The target is a type II toxin-antitoxin system RelE/ParE family toxin from Pseudomonadota.

Target sequence: MIRSFGDAWTKRLFDDEVVKRFQGIARPAKRKLEGLNAAHRLNDLAVPPSNRLERLQGRLKDFHSIRVNGQWRIIFRWIEGEPHEVQLLDHHR

Starting minibinder: SLEKMFESLKSRLPGKVAEEFVKLIEKMERIVKNNPIDKDSEDYEEEKKKLSRKLEKHLDKFLQKNQDLISDELQDDIQEYALKKKDELIENQ

Structure prediction before any mutation:
């Protein structure tokens, strides 16, 4: 279960509020957030494979990432079996 | 099995969406053919990332356009196939 959000916009999206900056991505992003909220183990998030679950490096080394599409990712910390500091990011890779 | 995945996905899509899916894959093939990358270049990895992002943008547009016509499961399967196909095309050019 998601324990905290890294920004207010991601929390509002999860609470089914309209967030202008997430228009065009809201539906697939919400679906990924629901999957994150339901995860019991970190490895649950490796399915579907298109999530491209990975651990980040550098300043974000305690964060993991799952893909929403080619432009957007969700990053989070996995602490005591639960996601924390969940944030939807615009990240071109 | 990539050919098997493609044919399976095609058969599961509504007729017009299936036509657009075939056109998406053909466009990805054309883009890679028209953008060869020198494997001996010091810029090789950066050029691969640029080409990969270009291909993913087309995938994202296809999914966004058709998201109301395709189940969540089928969208995940299309993404898995398209990402694998993208990597194959770039690596085998």

Every structure and every effect on binding described here is a computed prediction, not a measurement.

Q: Consider the binder replacements R53E and L83E. R53, in helix 3, rests against the target's H92 and R93, and L83, in helix 4, against its S50, R52 and R67. Do they raise, lower or preserve predicted binding?

A: They lower it sharply, and the binder can no longer be placed reliably. Acids might seem natural partners for arginines, but side-chain fit may matter more here. Either replacement could be responsible. The starting design remains the parent sequence, the best so far and the basis for the next round.

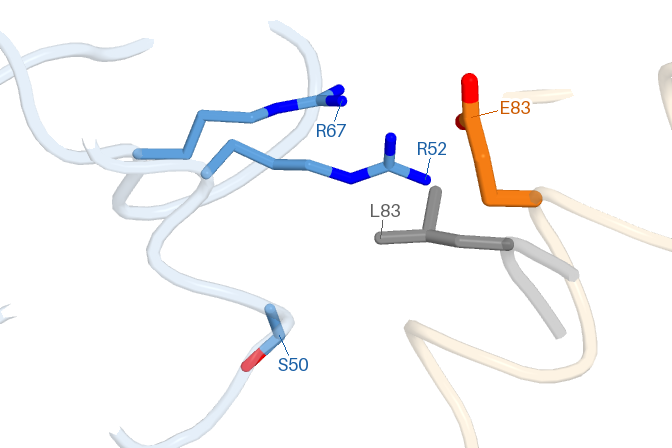
L83E beside the target's S50, R52 and R67, with the old side chain gray, the new one orange and target residues blue. These views use one predicted model apiece and draw its polar contacts as dashes; a bond that most other predictions lack is treated as absent in the text.

Q: Would you expect L83F alone, at that same leucine beside the target's S50, R52 and R67, to destabilise the complex?

A: Yes, the complex is predicted to be greatly destabilised, with no trustworthy arrangement of the two proteins. Phenylalanine keeps the hydrophobic character, so its larger, rigid ring is the likely problem. L83 stays.

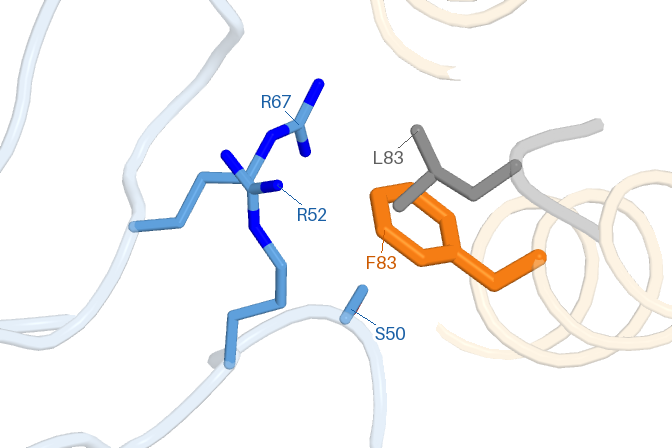
L83F with the target's S50, R52 and R67.

Q: In the binder's helix 3, E56 forms a salt bridge with the target's R67 and touches G70, while Q64 grazes G24. Does the E56P, Q64M variant show enhanced predicted affinity over the parent sequence?

A: No, it is greatly diminished, and the binder's position becomes uncertain. Proline removes the charge and lacks the backbone NH a helix needs, making it the likelier culprit, though the replacements are not separated. Neither is kept.

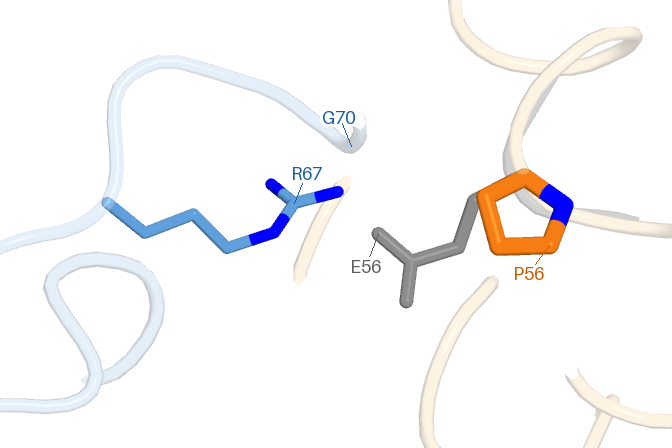
E56P with the target's R67 and G70.

Q: Consider Q64F and Q67E in helix 3. The old glutamines only skim the target, Q64 at G24 and Q67 at R27 and P28. What happens to predicted binding?

A: It rises. F64 settles against the target's G24, and E67 makes a backbone hydrogen bond with R27. The binder's D72 also gains a salt bridge to R27, while R53 slips off R93. Glycine leaves backbone exposed for a ring to cover, and an acid suits the neighbouring arginine, so both may contribute. The pair joins the parent sequence.

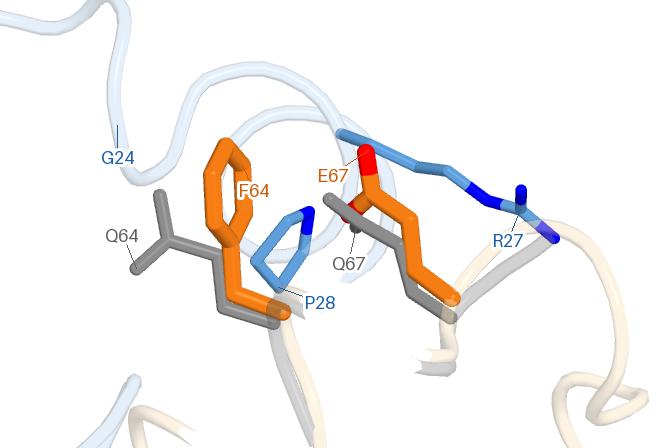
Q67E and Q64F with the target's G24, R27 and P28.

Q: In helix 4, Q75 brushes the target's R31, and D87 forms a salt bridge with its R52. Would you expect Q75Y with D87E to destabilise the complex?

A: No, the complex is predicted to be stabilised. Y75 lies against the target's P28, while E87 keeps only a faint contact with R52. The binder's E67 now leans on R27, and Q79 trades its hydrogen bond with R67 for bonds to S50 and the V68 backbone. Aromatic rings pair well with proline, which may explain the gain, although tyrosine is not tested alone. Both replacements are carried forward.

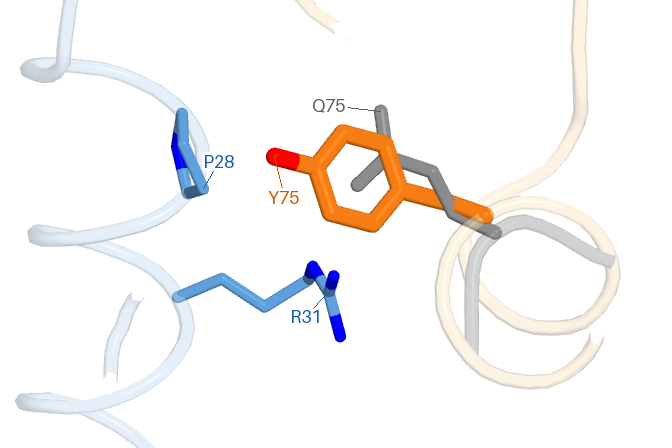
Q75Y with the target's P28 and R31.

Q: The binder's R53 lies by the target's tail, touching R93 in this prediction, and E87 grazes R52. Does the R53Y, E87Y variant show enhanced predicted affinity?

A: No, it is diminished. Y53 meets the target's G70 and H92, but Y87 finds no lasting partner. Losing an acid near R52 could cost something, as could losing the arginine's reach; the contacts do not settle it. The parent sequence stands.

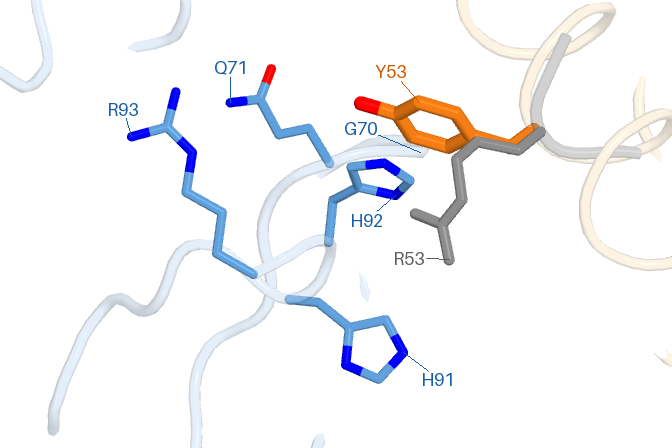
R53Y with the target's G70, Q71, H91, H92 and R93.

Q: Consider L83M, where the binder's leucine now sits lightly against the target's S50, R52 and R67. Does it raise, lower or preserve predicted binding?

A: It lowers it. M83 rests on R52 but leaves the other neighbours behind. Methionine is similar in size, yet unbranched and more flexible, so leucine's shape seems to matter. Leucine is retained.

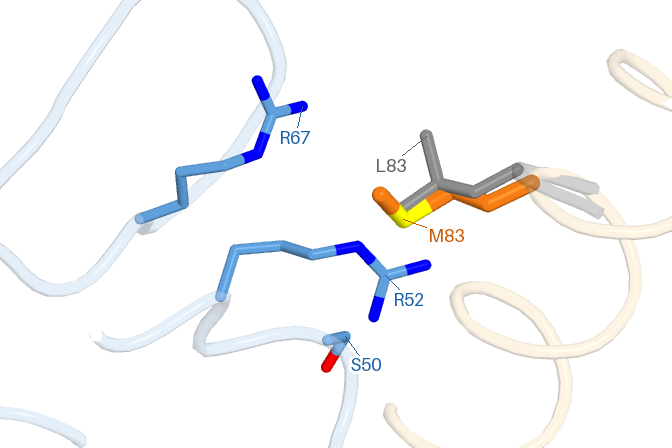
L83M with the target's S50, R52 and R67.

Q: D72, in the binder's helix 4, forms salt bridges with the target's R27 and R31. Would you expect D72Y to destabilise the complex?

A: Yes, and the predicted loss is large. Y72 still lies along R31, but the salt bridges vanish. The binder's E67 also loses hold of R27, and Q79 its hydrogen bond to S50. A neutral ring apparently cannot substitute for negative charge between these arginines, and D72 stays.

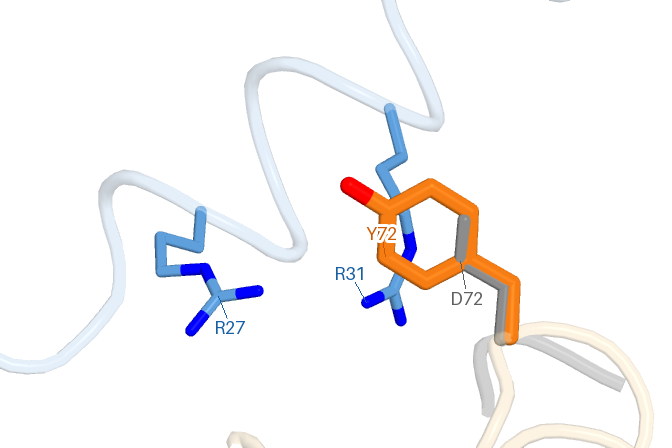
D72Y with the target's R27 and R31.

Q: The binder's L83 lightly contacts the target's S50, R52 and R67, and E87 skims R52. Does the L83A, E87M variant show enhanced predicted affinity over the parent sequence?

A: No, it is much diminished. A83 scarcely reaches R52, and M87 has no consistent contact. The binder's D76 gains a salt bridge to the target's K32, but Q79 loses its bond to S50. Alanine probably leaves leucine's space unfilled, and removing the acid may add to the cost. Both are dropped.

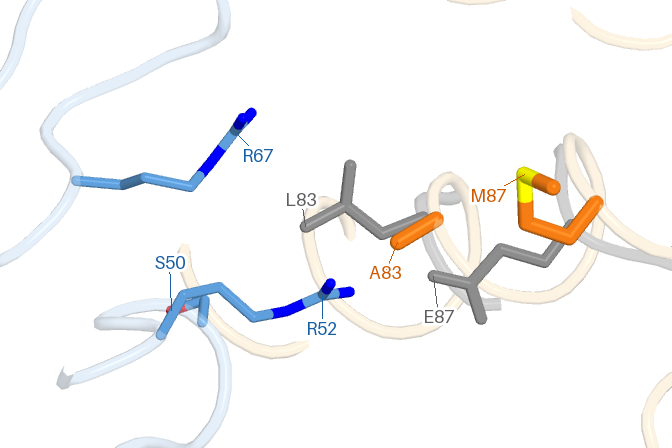
L83A and E87M with the target's S50, R52 and R67.

Q: Consider E56D, which shortens the helix 3 acid that pairs with the target's R67 and touches G70. Does predicted binding rise, fall or hold?

A: It rises. D56 keeps both the salt bridge and the G70 contact. The only new feature is that the binder's K86 comes near R67, a pairing of positive charges that should not help, so the contacts do not explain the gain. Perhaps the shorter acid holds its bridge with less loss of freedom. D56 enters the parent sequence.

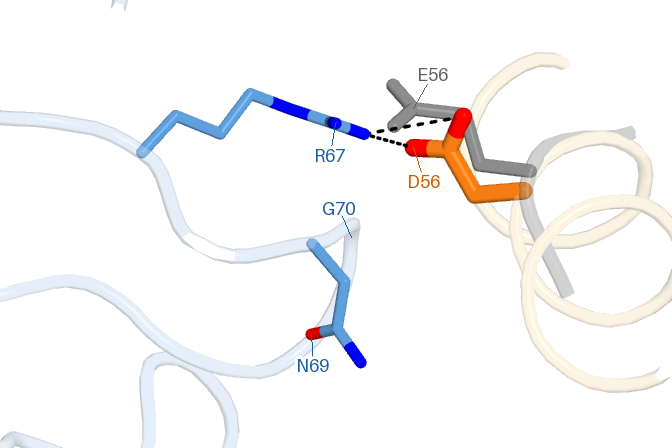
E56D with the target's R67, N69 and G70.

Q: The binder's D60, in helix 3, touches the target's N69 and hydrogen-bonds to the G70 backbone, while D72 pairs with R31. Would you expect D60S with D72N to destabilise the complex?

A: Yes, severely, according to the prediction, which yields no dependable binding arrangement. Both replacements stay polar but give up negative charge against an arginine-rich surface. That fits the result for D72Y, though the blame cannot be divided. Both aspartates remain.

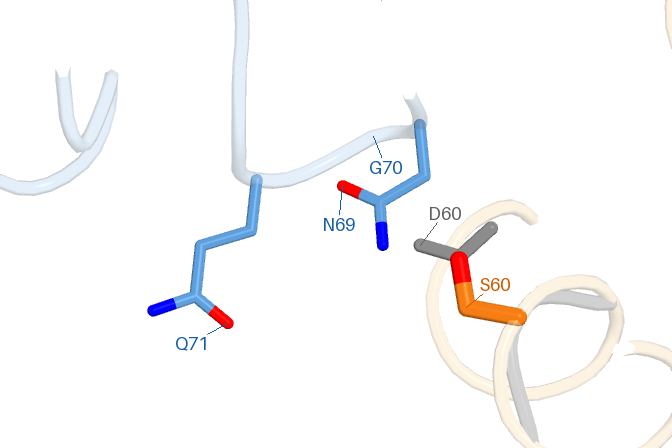
D60S, with the variant laid onto the earlier design's pose, beside the target's N69, G70 and Q71.

Q: In helix 4, D76 forms a salt bridge with the target's R31 and touches P48, and E87 brushes R52. Does the D76V, E87D variant show enhanced predicted affinity?

A: No, it is diminished. V76 contacts R31 and P48 without the charge, while D87 regains its salt bridge to R52. The binder's E80 shifts from P49 and R52 toward P48 and S50, Q79 lets go of S50, and Y75 picks up R31. The new contacts seem not to repay the lost ones, and the parent sequence is unchanged.

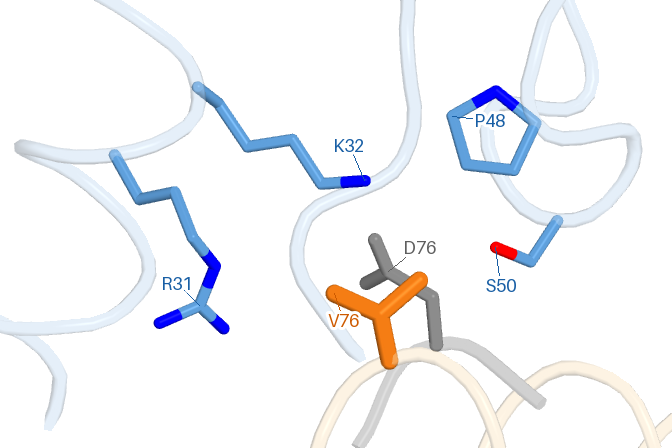
D76V with the target's R31, K32, P48 and S50.

Q: Consider F64N and L83H. The binder's F64 covers the target's G24, and L83 nestles against S50, R52 and R67. Do they raise, lower or preserve predicted binding?

A: They lower it greatly. N64 hardly reaches G24, and H83 engages only R52, with a hydrogen bond. The binder's D76 adds a salt bridge to K32. These polar gains probably cannot compensate for giving up well-fitted hydrophobic side chains, though either site could dominate. Neither replacement is kept.

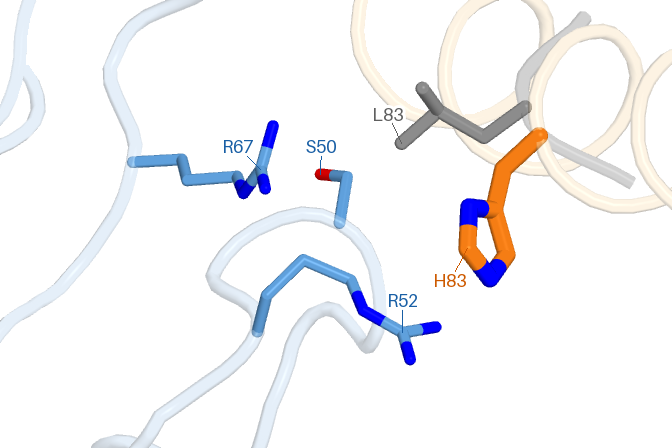
L83H with the target's S50, R52 and R67.

Q: Would you expect D76S alone, replacing the binder aspartate that pairs with the target's R31 and touches P48, to destabilise the complex?

A: Yes, the predicted destabilisation is large. S76 merely grazes P48. As in the valine round, Y75 meets R31, Q79 loses S50, and E80 leaves P49 and R52 for S50. Losing this acid thus seems to disturb its neighbours along helix 4. The valine variant may have suffered less because it kept side-chain contact, or because of D87. D76 stays.

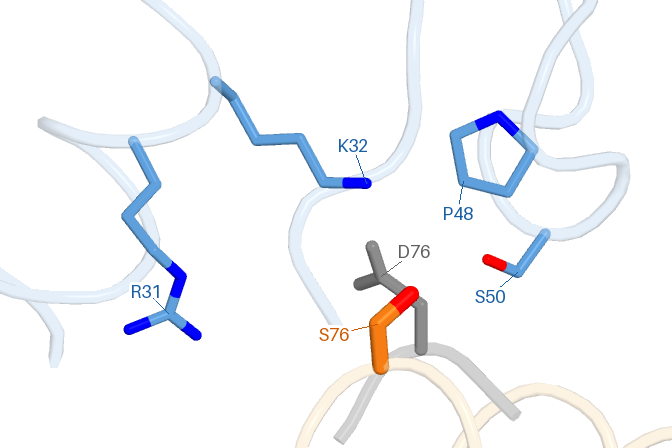
D76S with the target's R31, K32, P48 and S50.

Q: The binder's F64 rests on the target's G24, and Q79, in helix 4, hydrogen-bonds to S50 and the V68 backbone. Does the F64L, Q79L variant show enhanced predicted affinity?

A: No, it is diminished. L64 still covers G24 and L79 touches S50, but leucine's side chain cannot make glutamine's hydrogen bonds. The binder's Y75 also leaves P28, while E87 gains a salt bridge to R52. The missing hydrogen bonds are a plausible cause, though F64L may contribute. The parent sequence stands.

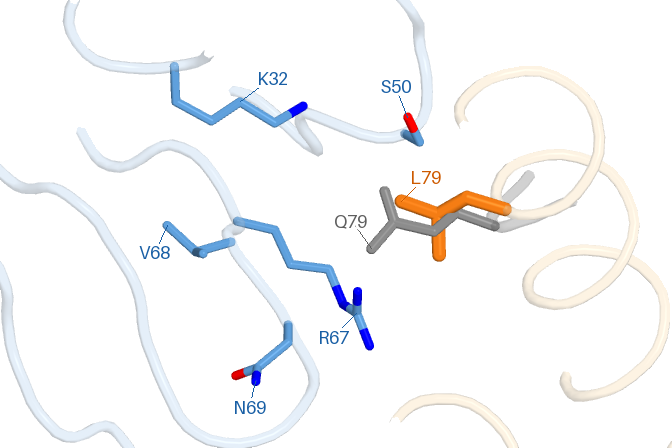
Q79L with the target's K32, S50, R67, V68 and N69.

Q: Consider R53K and D60E, both preserving charge. The binder's R53 touches the target's H92, and D60 contacts N69 and bonds to the G70 backbone. What happens to predicted binding?

A: It falls steeply, and no reliable complex emerges. Charge alone is evidently not enough. A backbone hydrogen bond demands precise reach, which glutamate may overshoot, and lysine lacks arginine's flat end for resting against histidine. Either could matter, and both are discarded.

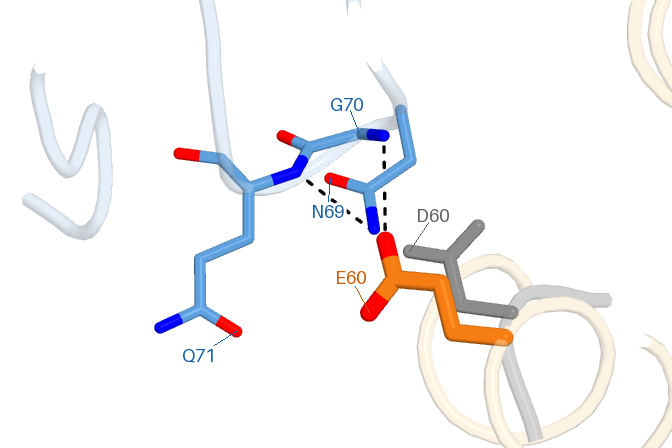
D60E with the target's N69, G70 and Q71.

Q: The binder's Y75 lies against the target's P28, and Q79 bonds to S50 and the V68 backbone. Would you expect Y75I with Q79D to destabilise the complex?

A: Yes, it is predicted to be far less stable, with the binder's placement uncertain. Isoleucine removes the ring, while aspartate is shorter than glutamine and lacks its hydrogen-bond donor. Their effects cannot be separated, and neither is adopted.

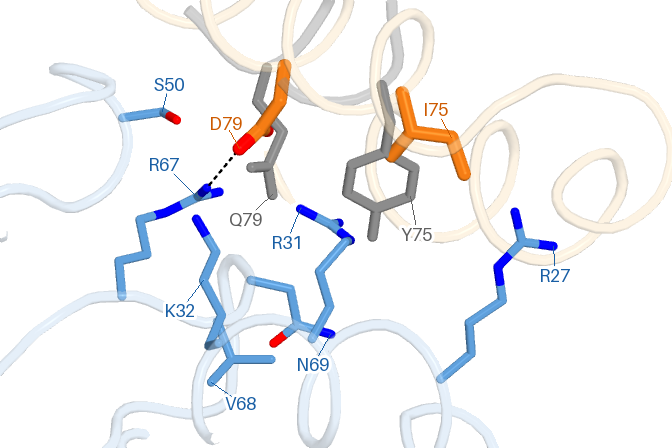
Q79D and Y75I with the target's R27, R31, K32, S50, R67, V68 and N69.

The best design overall carries E56D, Q64F, Q67E, Q75Y and D87E. It is predicted to bind far better than the start, through a confidently modelled interface.

Final sequence: SLEKMFESLKSRLPGKVAEEFVKLIEKMERIVKNNPIDKDSEDYEEEKKKLSRKLDKHLDKFLFKNEDLISDELYDDIQEYALKKKEELIENQ

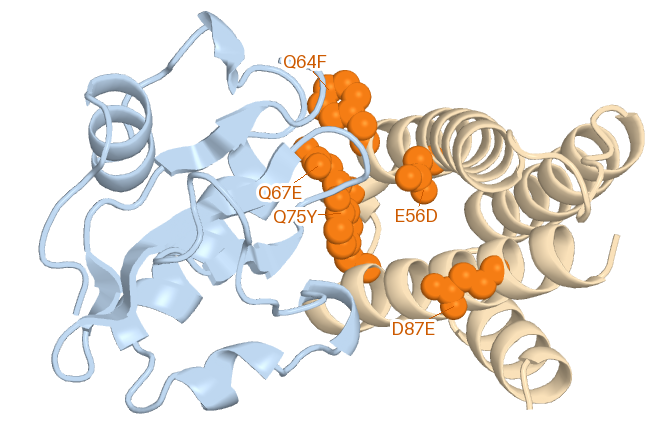
The whole final complex, with the target pale blue, the binder pale orange and side chains that differ from the start as orange spheres.

The predictions favor a binder whose helices 3 and 4 meet the target's arginines with well-placed acids: D56 at R67, E67 and D68 at R27, D72 and D76 at R31, and E80 at R52. Single replacements give the clearest support for aspartate at binder positions 56, 72 and 76, and for leucine at 83, where both phenylalanine and methionine fare worse.

On the less direct evidence of paired replacements, they favor aromatic rings at 64 and 75, over the target's G24 and P28. They also favor keeping D60 for the G70 backbone, Q79 for S50 and the V68 backbone, and R53 beside H92. Position 87 is less clear, since its salt bridge to R52 is absent from the best design.

The predictions argue against neutralising the acids that face R31, putting proline in helix 3, or reshaping position 83. They also caution against counting on a matching charge or an added salt bridge when the side chains no longer fit.